# A nanobody against a UPF0223 family protein

## The starting interface

The starting design was a 116-residue nanobody set against a UPF0223 family protein from Bacillaceae, or possibly one domain of it.

Target: MSDQVYFPISQNWSTEEVIDVVQFFEVVHQAYMKGASREEIMSAYRAFQQVVPSKSEEKQHFKEYEKQSGEIPFYVVRNAKQAKAGAIIRMN

Starting binder: EVQLQASGGGLVQAGGSLRLSCAASRSIPNIILAGWYRQAPGKQRELVASILSSGVKLYPDSVKGRFAISRDNAENTVYLQMNSLKPEDTAVYYCNTYDSNSNEFWGQGTQVTVSS

In silico complex, binder last:
């Protein structure tokens, strides 16, 4: 069995839609590195949701990202939702 | 001004392999995405591989298990290893990068032709 890490992307996504998905995961990565503001995280998450509105697909993407990166997008979004305006979310 | 140079294309028999390279003329700060697209005559350009700043790699189902993207930051170069090539992979392949300020940089295409 191939254990190659796989993050499915839709062949139907426009370049802008791919970028919106990628920018969300970039913000997740920043939260694990130097931190990201609550507002940055929530704005990127909303843009991601417009491209990936299905919760089941969202969960698949989050799991594949976690498998490759060791970073957990769900916790980043949860922490941002629970934080006060202007807070910096730092996961490490 | 940043310029991307794509190379490594050519003619190969089905089942063969090629490695594409995309070299930047200098380091591009704040890159969030580097990737490879392809376009066959009469078709829309399609994404075939991307690598994120985190190192996460993305592939569509059509190339899963056959293509592998990688990046060498010291050389400002992104590679696409293409294995088990099929005639359907015949296309012009383009590399691009995208930075955090929404600037896109595209290389010129390199032709890949897979004979049956």
């Amino acid at each position: 069995m191939s254990d190659q890490v796989y993050f499915p992307i839709s062949q139907n996504w426009s370049t802008e839609e791919v970028i919106d998905v990628v920018q969300f995961f970039e913000v997740v990565h920043q939260a694990y590195m130097k931190g990201a503001s609550r507002e940055e995280i929530m704005s990127a998450y909303r843009a991601f949701q417009q491209v990936v509105p299905s919760k089941s697909e969202e969960k698949q993407h989050f799991k594949e990202y976690e498998k490759q990166s060791g970073e957990i997008p769900f916790y980043v979004v949860r922490n941002a939702k629970q934080a006060k305006a202007g807070a910096i979310i730092r996961m490490n | 001004e940043v310029q991307l140079q794509a190379s490594g294309g050519g003619l190969v028999q089905a089942g063969g392999s090629l490695r594409l390279s995309c070299a930047a003329s200098r380091s591009i700060p704040n890159i969030i995405l580097a990737g490879w697209y392809r376009q066959a005559p009469g078709k829309q350009r399609e994404l075939v591989a991307s690598i994120l700043s985190s190192g996460v790699k993305l592939y569509p189902d059509s190339v899963k298990g056959r293509f592998a993207i990688s990046r060498d930051n010291a050389e400002n170069t992104v590679y696409l290893q293409m294995n088990s090539l099929k005639p359907e992979d015949t296309a012009v392949y383009y590399c691009n990068t995208y930075d955090s300020n929404s600037n896109e940089f595209w290389g010129q295409g390199t032709q890949v032709t897979v004979s049956s």

The structures and changes in binding described here were predicted, not measured. Numbering runs sequentially along each chain and follows no antibody scheme.

The binder's CDR2 ran across the target: Leu52 met target Val22, Ser53 hydrogen-bonded to target Glu26, and Val56 rested among target Phe7, Tyr65 and Gln68. Binder Leu58, Tyr59 and nearby framework residues lay along the target's N-terminal loop, from Tyr6 to Gln11. From CDR1 and CDR3, Ile32, Leu33 and Tyr98 touched the target's helical Glu26, Val22 and Ile19, respectively.

Each step mutated the incumbent, the best design so far, and was compared with it.

## CDR2 and its neighbouring loops

Step 1 made V56R+Y98F, and predicted engagement with the target faded. The variant had no reliable pose. Arginine put a long, charged side chain where valine had nestled against the target's Phe7 and Tyr65, while phenylalanine removed a hydroxyl from the ring beside target Ile19. Either could have been responsible, and the starting design stayed.

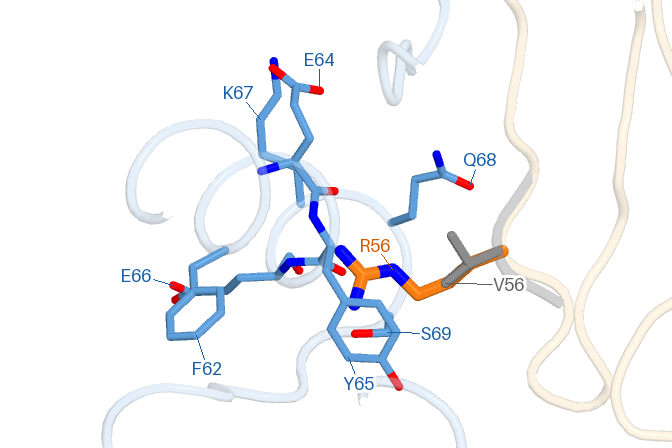
V56R laid onto the earlier pose near target Tyr65, Gln68 and Ser69, with the old side chain gray, the new one orange and target residues blue. Each close-up shows one of several predicted models, with close polar atoms joined by dashes; only those that persist from model to model count as bonds in the text.

Step 2 tried A34M, and the predicted verdict was an equivalent binder. Neither alanine nor the longer methionine made steady contact from this CDR1 position, so the added bulk apparently had nothing to grip. The incumbent was retained.

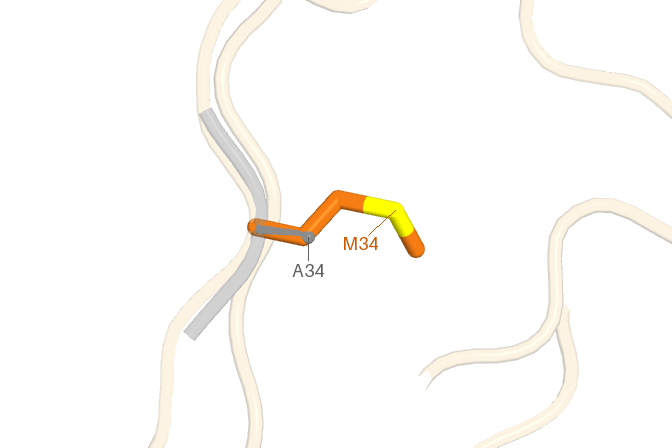
A34M, with no target residue close enough to draw.

Step 3 introduced S54A+G55L, leaving a modelled interface that was plausibly much less stable. No dependable pose emerged, and the pair was dropped. In CDR2, Ser54 had lain against the target's His29 and Gly55 had grazed its Gln68. Glycine permits backbone angles that leucine resists, so the loop may have been strained, although the lost serine hydroxyl could also have mattered.

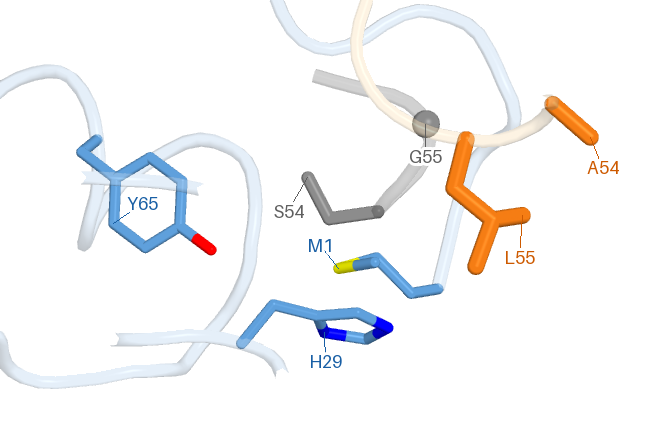
S54A+G55L with target Met1, His29 and Tyr65.

Step 4, I32L+V56D+L58I, rendered the binder far less potent in prediction and was discarded. The variant could not be placed with confidence. Two mutations reshaped hydrophobic side chains, at 32 beside target Glu26 and at 58 beside target Phe7 and Ile9. The third put a carboxylate into valine's partly aromatic niche, where shedding water would probably be costly.

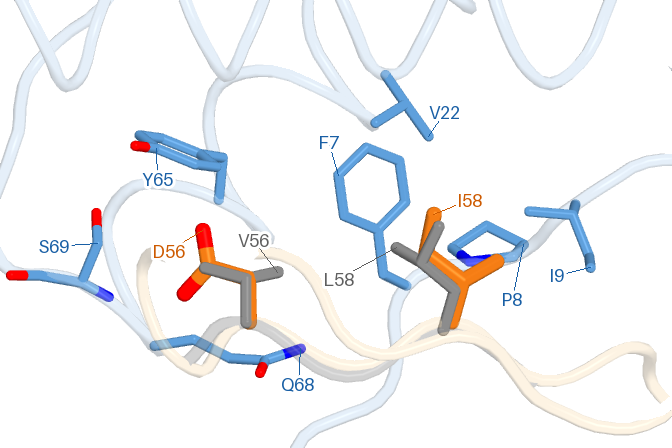
V56D+L58I laid onto the earlier pose near target Phe7, Ile9, Tyr65 and Gln68.

## Around the target's Glu26, Tyr65 and Gln68

Step 5 combined L33Q+K57T+S100R for a predicted gain, and the variant became the incumbent. In CDR1, Gln33 preserved leucine's contact with target Val22. In CDR2, Thr57 kept the backbone hydrogen bond to target Gln68 and added another through its side chain. In CDR3, Arg100 formed a salt bridge with target Glu26, where serine had made no steady contact.

Binder Ile32, Tyr59 and Glu104 also picked up contacts with target Val22, Gln4 and Ile19, respectively. The new polar pairings offered a likely explanation, but this step could not divide the credit.

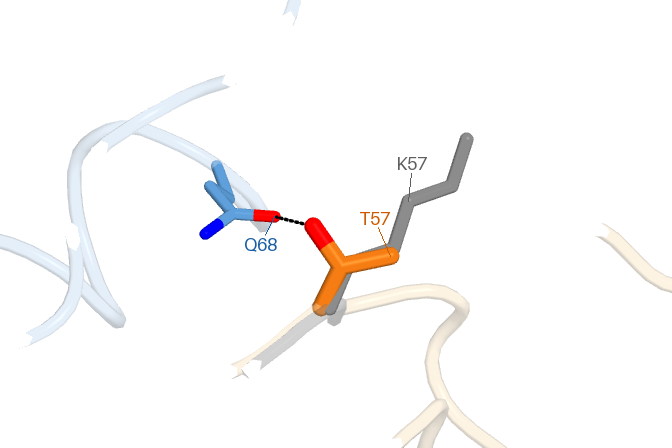
K57T beside target Gln68.

Step 6 made L52R+T57I, which pushed predicted binding sharply downward. No trustworthy pose remained, and the incumbent stood. Leu52 had been lying against the target's Val22 and Phe25, a greasy surface poorly suited to arginine's charge. Isoleucine shares threonine's branching but lacks the hydroxyl that had bonded to target Gln68.

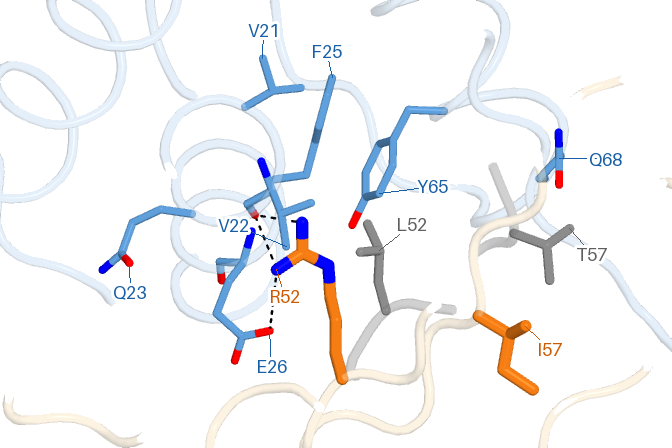
L52R+T57I with target Val22, Phe25, Tyr65 and Gln68.

Step 7 tried S54N alone, and predicted engagement intensified. Asparagine maintained serine's contact with the target's His29 and added a hydrogen bond to its Tyr65. The longer amide apparently reached a partner that the short hydroxyl could not. Asn54 was carried forward.

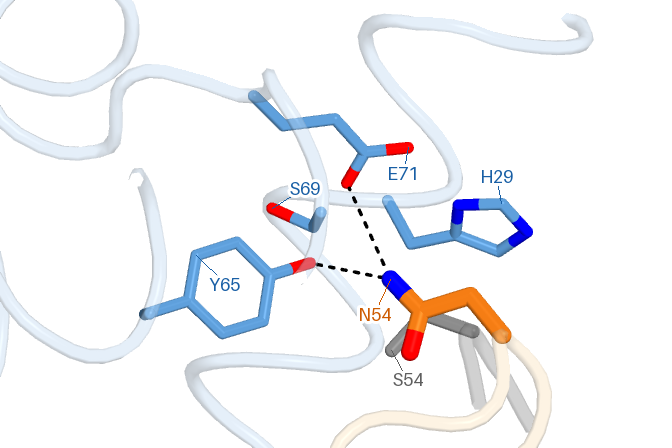
S54N with target His29 and Tyr65.

Step 8 brought N54S+L58F, and the predicted verdict was an impaired binder. Returning to serine gave up the bond to target Tyr65, which probably contributed, given step 7. Phe58 touched target Phe7, Ile9 and Phe25 where leucine had touched Val5 and Phe7, while binder Glu104 left target Ile19. The new aromatic contacts did not rescue the pair, which was set aside.

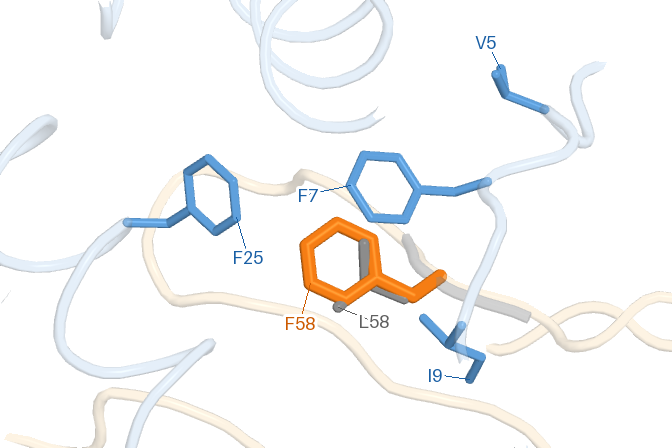
L58F among target Val5, Phe7, Ile9 and Phe25.

## CDR1 and CDR3 along the target helix

Step 9 made Q33L+D99T+R100S, and the modelled interface was plausibly far less stable. Ser100 merely brushed the target's Ile19 and Gln23, forfeiting the salt bridge to its Glu26. Leu33 touched target Ile9 as well as Val22, and Thr99 skimmed target Ile19, where aspartate had had no steady partner. The pose shifted, and binder Glu46, Thr57 and Tyr59 lost interactions with target Gln11, Gln68 and Gln4, respectively. The incumbent remained.

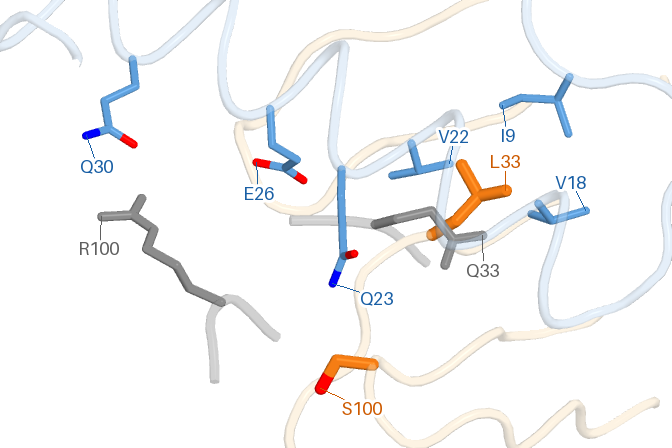
Q33L+R100S with target Ile9, Val22, Gln23 and Glu26.

Step 10, S102N+E104N, rendered the binder more potent in prediction and supplied the next incumbent. In CDR3, Asn102 hydrogen-bonded to target Gln23, where serine had lacked a steady contact. Asn104 only grazed target Thr15 and Ile19, whereas glutamate had rested against Ile19, and framework Glu46 lost touch with target Gln11. Pairing amide with amide may have helped, as may removing a charge beside a hydrophobic residue.

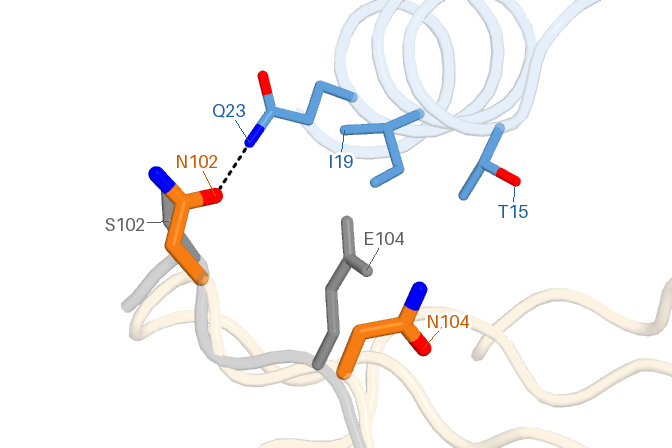
S102N+E104N with target Thr15, Ile19 and Gln23.

Step 11 tested Q33L+D99T, which came out as a large predicted loss and was not kept. Position 33 still touched target Val22, and position 99 had no steady partner before or after. Elsewhere, binder Pro60 left target Ile9 and binder Asn102 lost its bond to target Gln23. With Arg100 still present, the effect may have travelled through the shape of the loops.

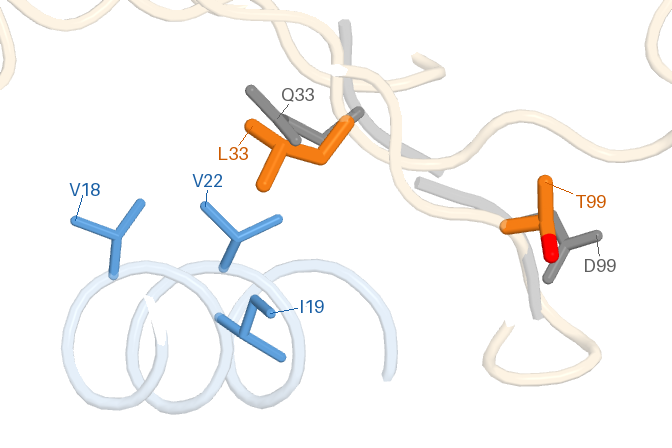
Q33L+D99T near target Val18, Ile19 and Val22.

## Hydrophobic side chains of CDR2 and CDR3

Step 12 made V56P+Y98L, which moved predicted binding essentially nowhere. Proline, compact and nonpolar like valine, kept the contacts with target Tyr65, Gln68 and Ser69. Leu98 held on to target Ile19 and reached Val22, but lacked tyrosine's hydrogen bond to target Gln23. Binder Leu52 gained contact with target Tyr65 and binder Asn54 bonded to target His29, while binder Ser53 released target Glu26. These exchanges seemed to cancel, and the incumbent stayed.

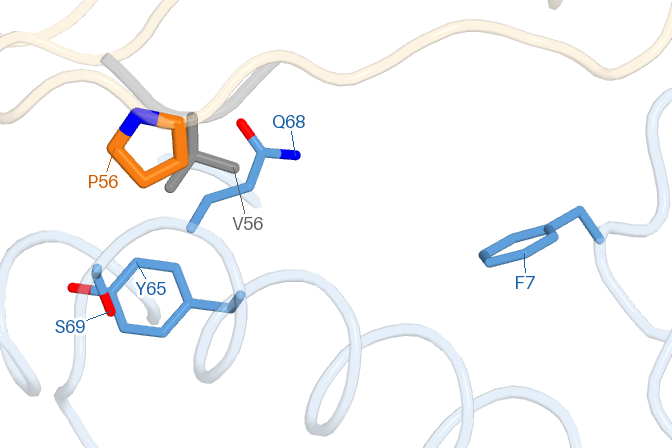
V56P with target Phe7, Tyr65, Gln68 and Ser69.

Step 13 tried L58A+Y98W, and predicted engagement faded greatly. Alanine retained target Ile9 but no longer reached Phe7. The bulkier tryptophan lay against target Thr15 and Ile19, without tyrosine's bond to Gln23. Binder Val56 and Pro60 also lost target Ser69 and Ile9, respectively. Step 12 had tolerated losing the Gln23 bond, so that alone seemed an insufficient explanation. Neither mutation was kept.

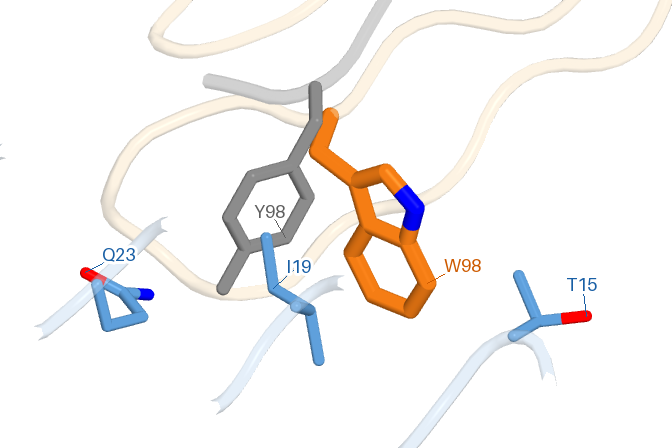
Y98W with target Thr15, Ile19 and Gln23.

Step 14 combined L52P+L58V+Y59F, and the predicted verdict was a severely impaired binder. It found no convincing pose and was dropped. Proline could have distorted CDR2 where leucine had met target Val22, and valine shortened the side chain facing target Phe7 and Ile9. Phenylalanine removed a hydroxyl from a residue only lightly touching the target's N-terminal loop.

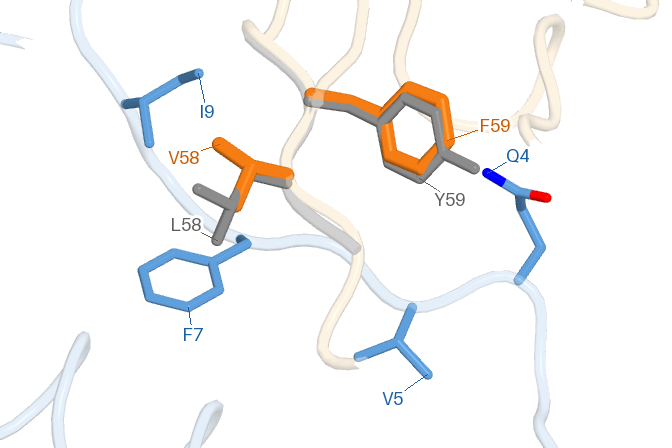
L58V+Y59F laid onto the earlier pose near target Gln4, Val5, Phe7 and Ile9.

## Polar positions across the loops

Step 15 made N54D+R100N, after which the modelled interface was plausibly much less stable. No pose was secure, and the incumbent held. Aspartate replaced the neutral amide that had bonded to target Tyr65 with a charged group unable to donate hydrogen bonds. Asn100 could not form a salt bridge with target Glu26, and relieving arginine's proximity to the like-charged target Lys34 apparently did not compensate.

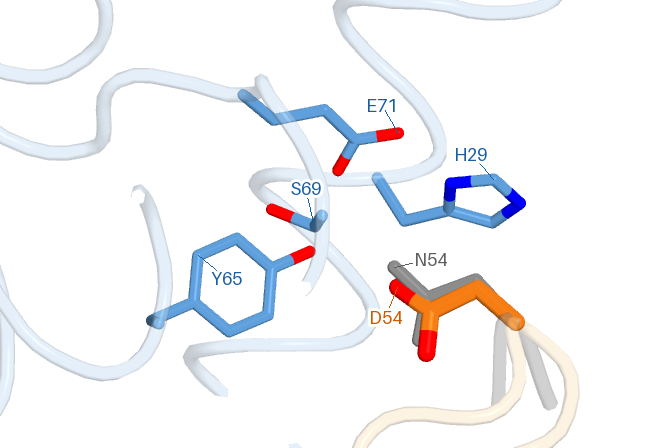
N54D laid onto the earlier pose near target His29, Tyr65 and Glu71.

Step 16, A34S+N101S, rendered the binder more potent in prediction, and both mutations were carried forward. Neither the CDR1 position nor the CDR3 position steadily touched the target, before or after. The small hydroxyl side chains might have influenced loop shape, but the contacts did not explain the result.

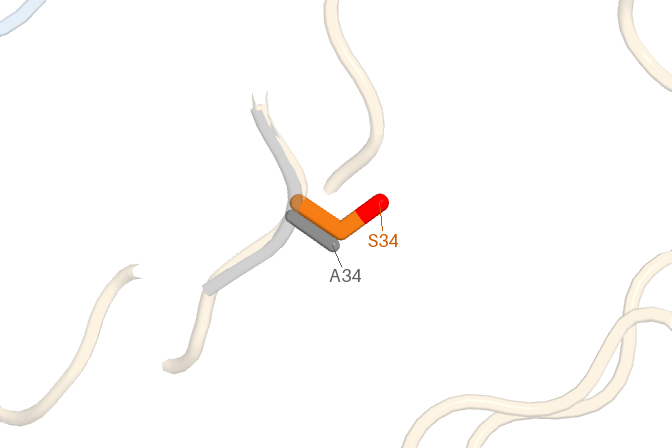
A34S, with no target residue near enough to be shown.

Step 17 tested Q33L by itself, giving a large predicted loss, so glutamine stayed. Leucine touched target Ile19 in addition to Val22, yet binder Ile32 lost target Val22 and binder Leu52 lost target Phe25. Glutamine may therefore have helped its neighbours sit well. This mutation could also account for much of the decline in steps 9 and 11, leaving the effect of D99T unknown.

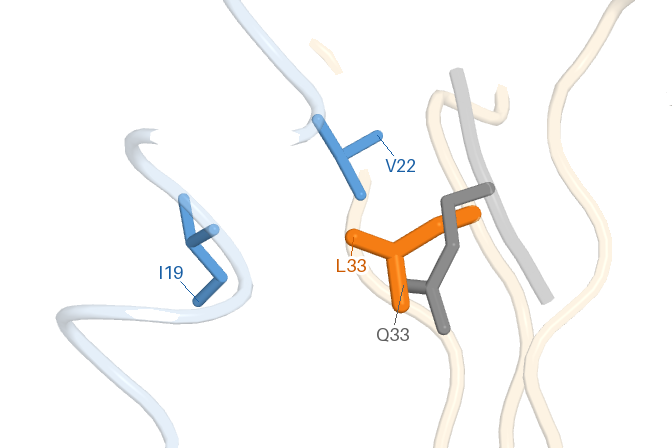
Q33L beside target Ile19 and Val22.

Step 18 made S50F+R100N, which drove predicted binding steeply downward. In CDR2, Phe50 lay against target Val22 where serine had just skimmed Val18. Asn100 had no steady partner in place of the salt bridge. Binder Gln33 and the Ser53 backbone gained interactions with target Glu26, but binder Ile32 lost target Val22 and Glu26, and binder Tyr98 lost its bond to target Gln23. Crowding and the missing charge were both possible causes, and the variant was discarded.

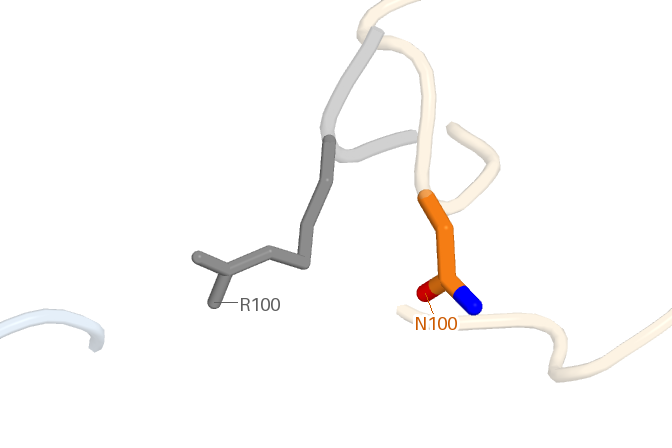
R100N with the old binder laid onto the new pose and no target residue close enough to draw.

Step 19 tried S53F+L58E, and predicted engagement fell away markedly. Phe53 spread over target Phe25, Glu26 and His29 but could not supply serine's side-chain hydrogen bond to Glu26. Glu58 left target Phe7 for Pro8 and Ile9, bringing a charge to a nonpolar patch, and binder Asn54 lost target His29. Both mutations looked chemically mismatched, though neither was isolated. The incumbent was unchanged.

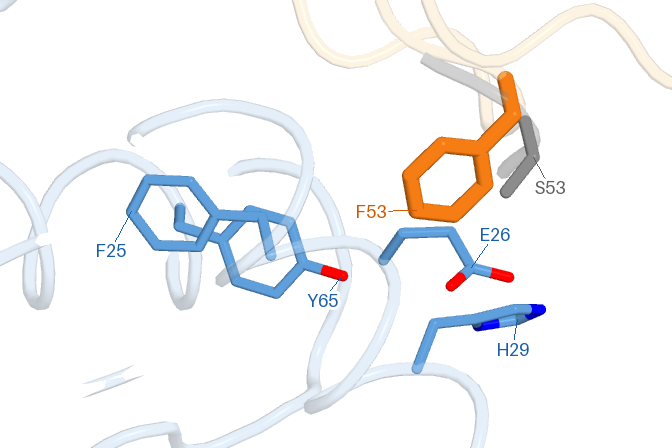
S53F with target Phe25, Glu26, His29 and Tyr65.

## The whole interface

The best design was the variant from step 16, carrying L33Q+A34S+S54N+K57T+S100R+N101S+S102N+E104N. It was predicted to bind far better than the start, with a confidently modelled interface.

Final binder: EVQLQASGGGLVQAGGSLRLSCAASRSIPNIIQSGWYRQAPGKQRELVASILSNGVTLYPDSVKGRFAISRDNAENTVYLQMNSLKPEDTAVYYCNTYDRSNNNFWGQGTQVTVSS

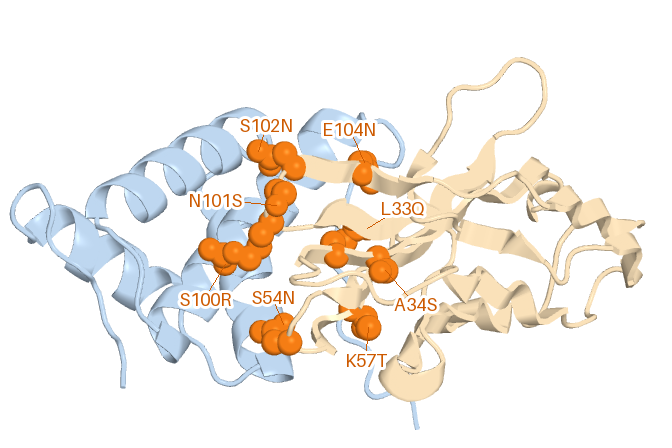
The final complex, with the target pale blue, the binder pale orange and side chains that differ from the start as orange spheres.

The predictions favored hydrophobic contacts accompanied by well-placed polar partners. Binder Ile32 and Leu52 covered target Val22, Leu58 met target Phe7, and Tyr98 met target Ile19. Position 56 suited a compact nonpolar residue, with proline tolerated alongside Leu98. Framework Glu46, Pro60 and Ser62 held target Gln11, and framework Lys64 lay against target Tyr6.

Among polar residues, the clearest predicted preferences were the amides tested singly: Asn54, bonding to target Tyr65, and Gln33, beside target Val22. Combined mutations also supported a hydroxyl at 57 for target Gln68, arginine at 100 for target Glu26, and an amide at 102 for target Gln23. Binder Ser53 supplied a further hydroxyl for Glu26.

The predictions disfavored leucine at 33, despite its hydrophobic neighbour. They also disfavored variants that put charges at 52, 56 or 58, added bulk at 50, 53 or 55, shortened Leu58 or removed Arg100, although each of those changes came with other mutations.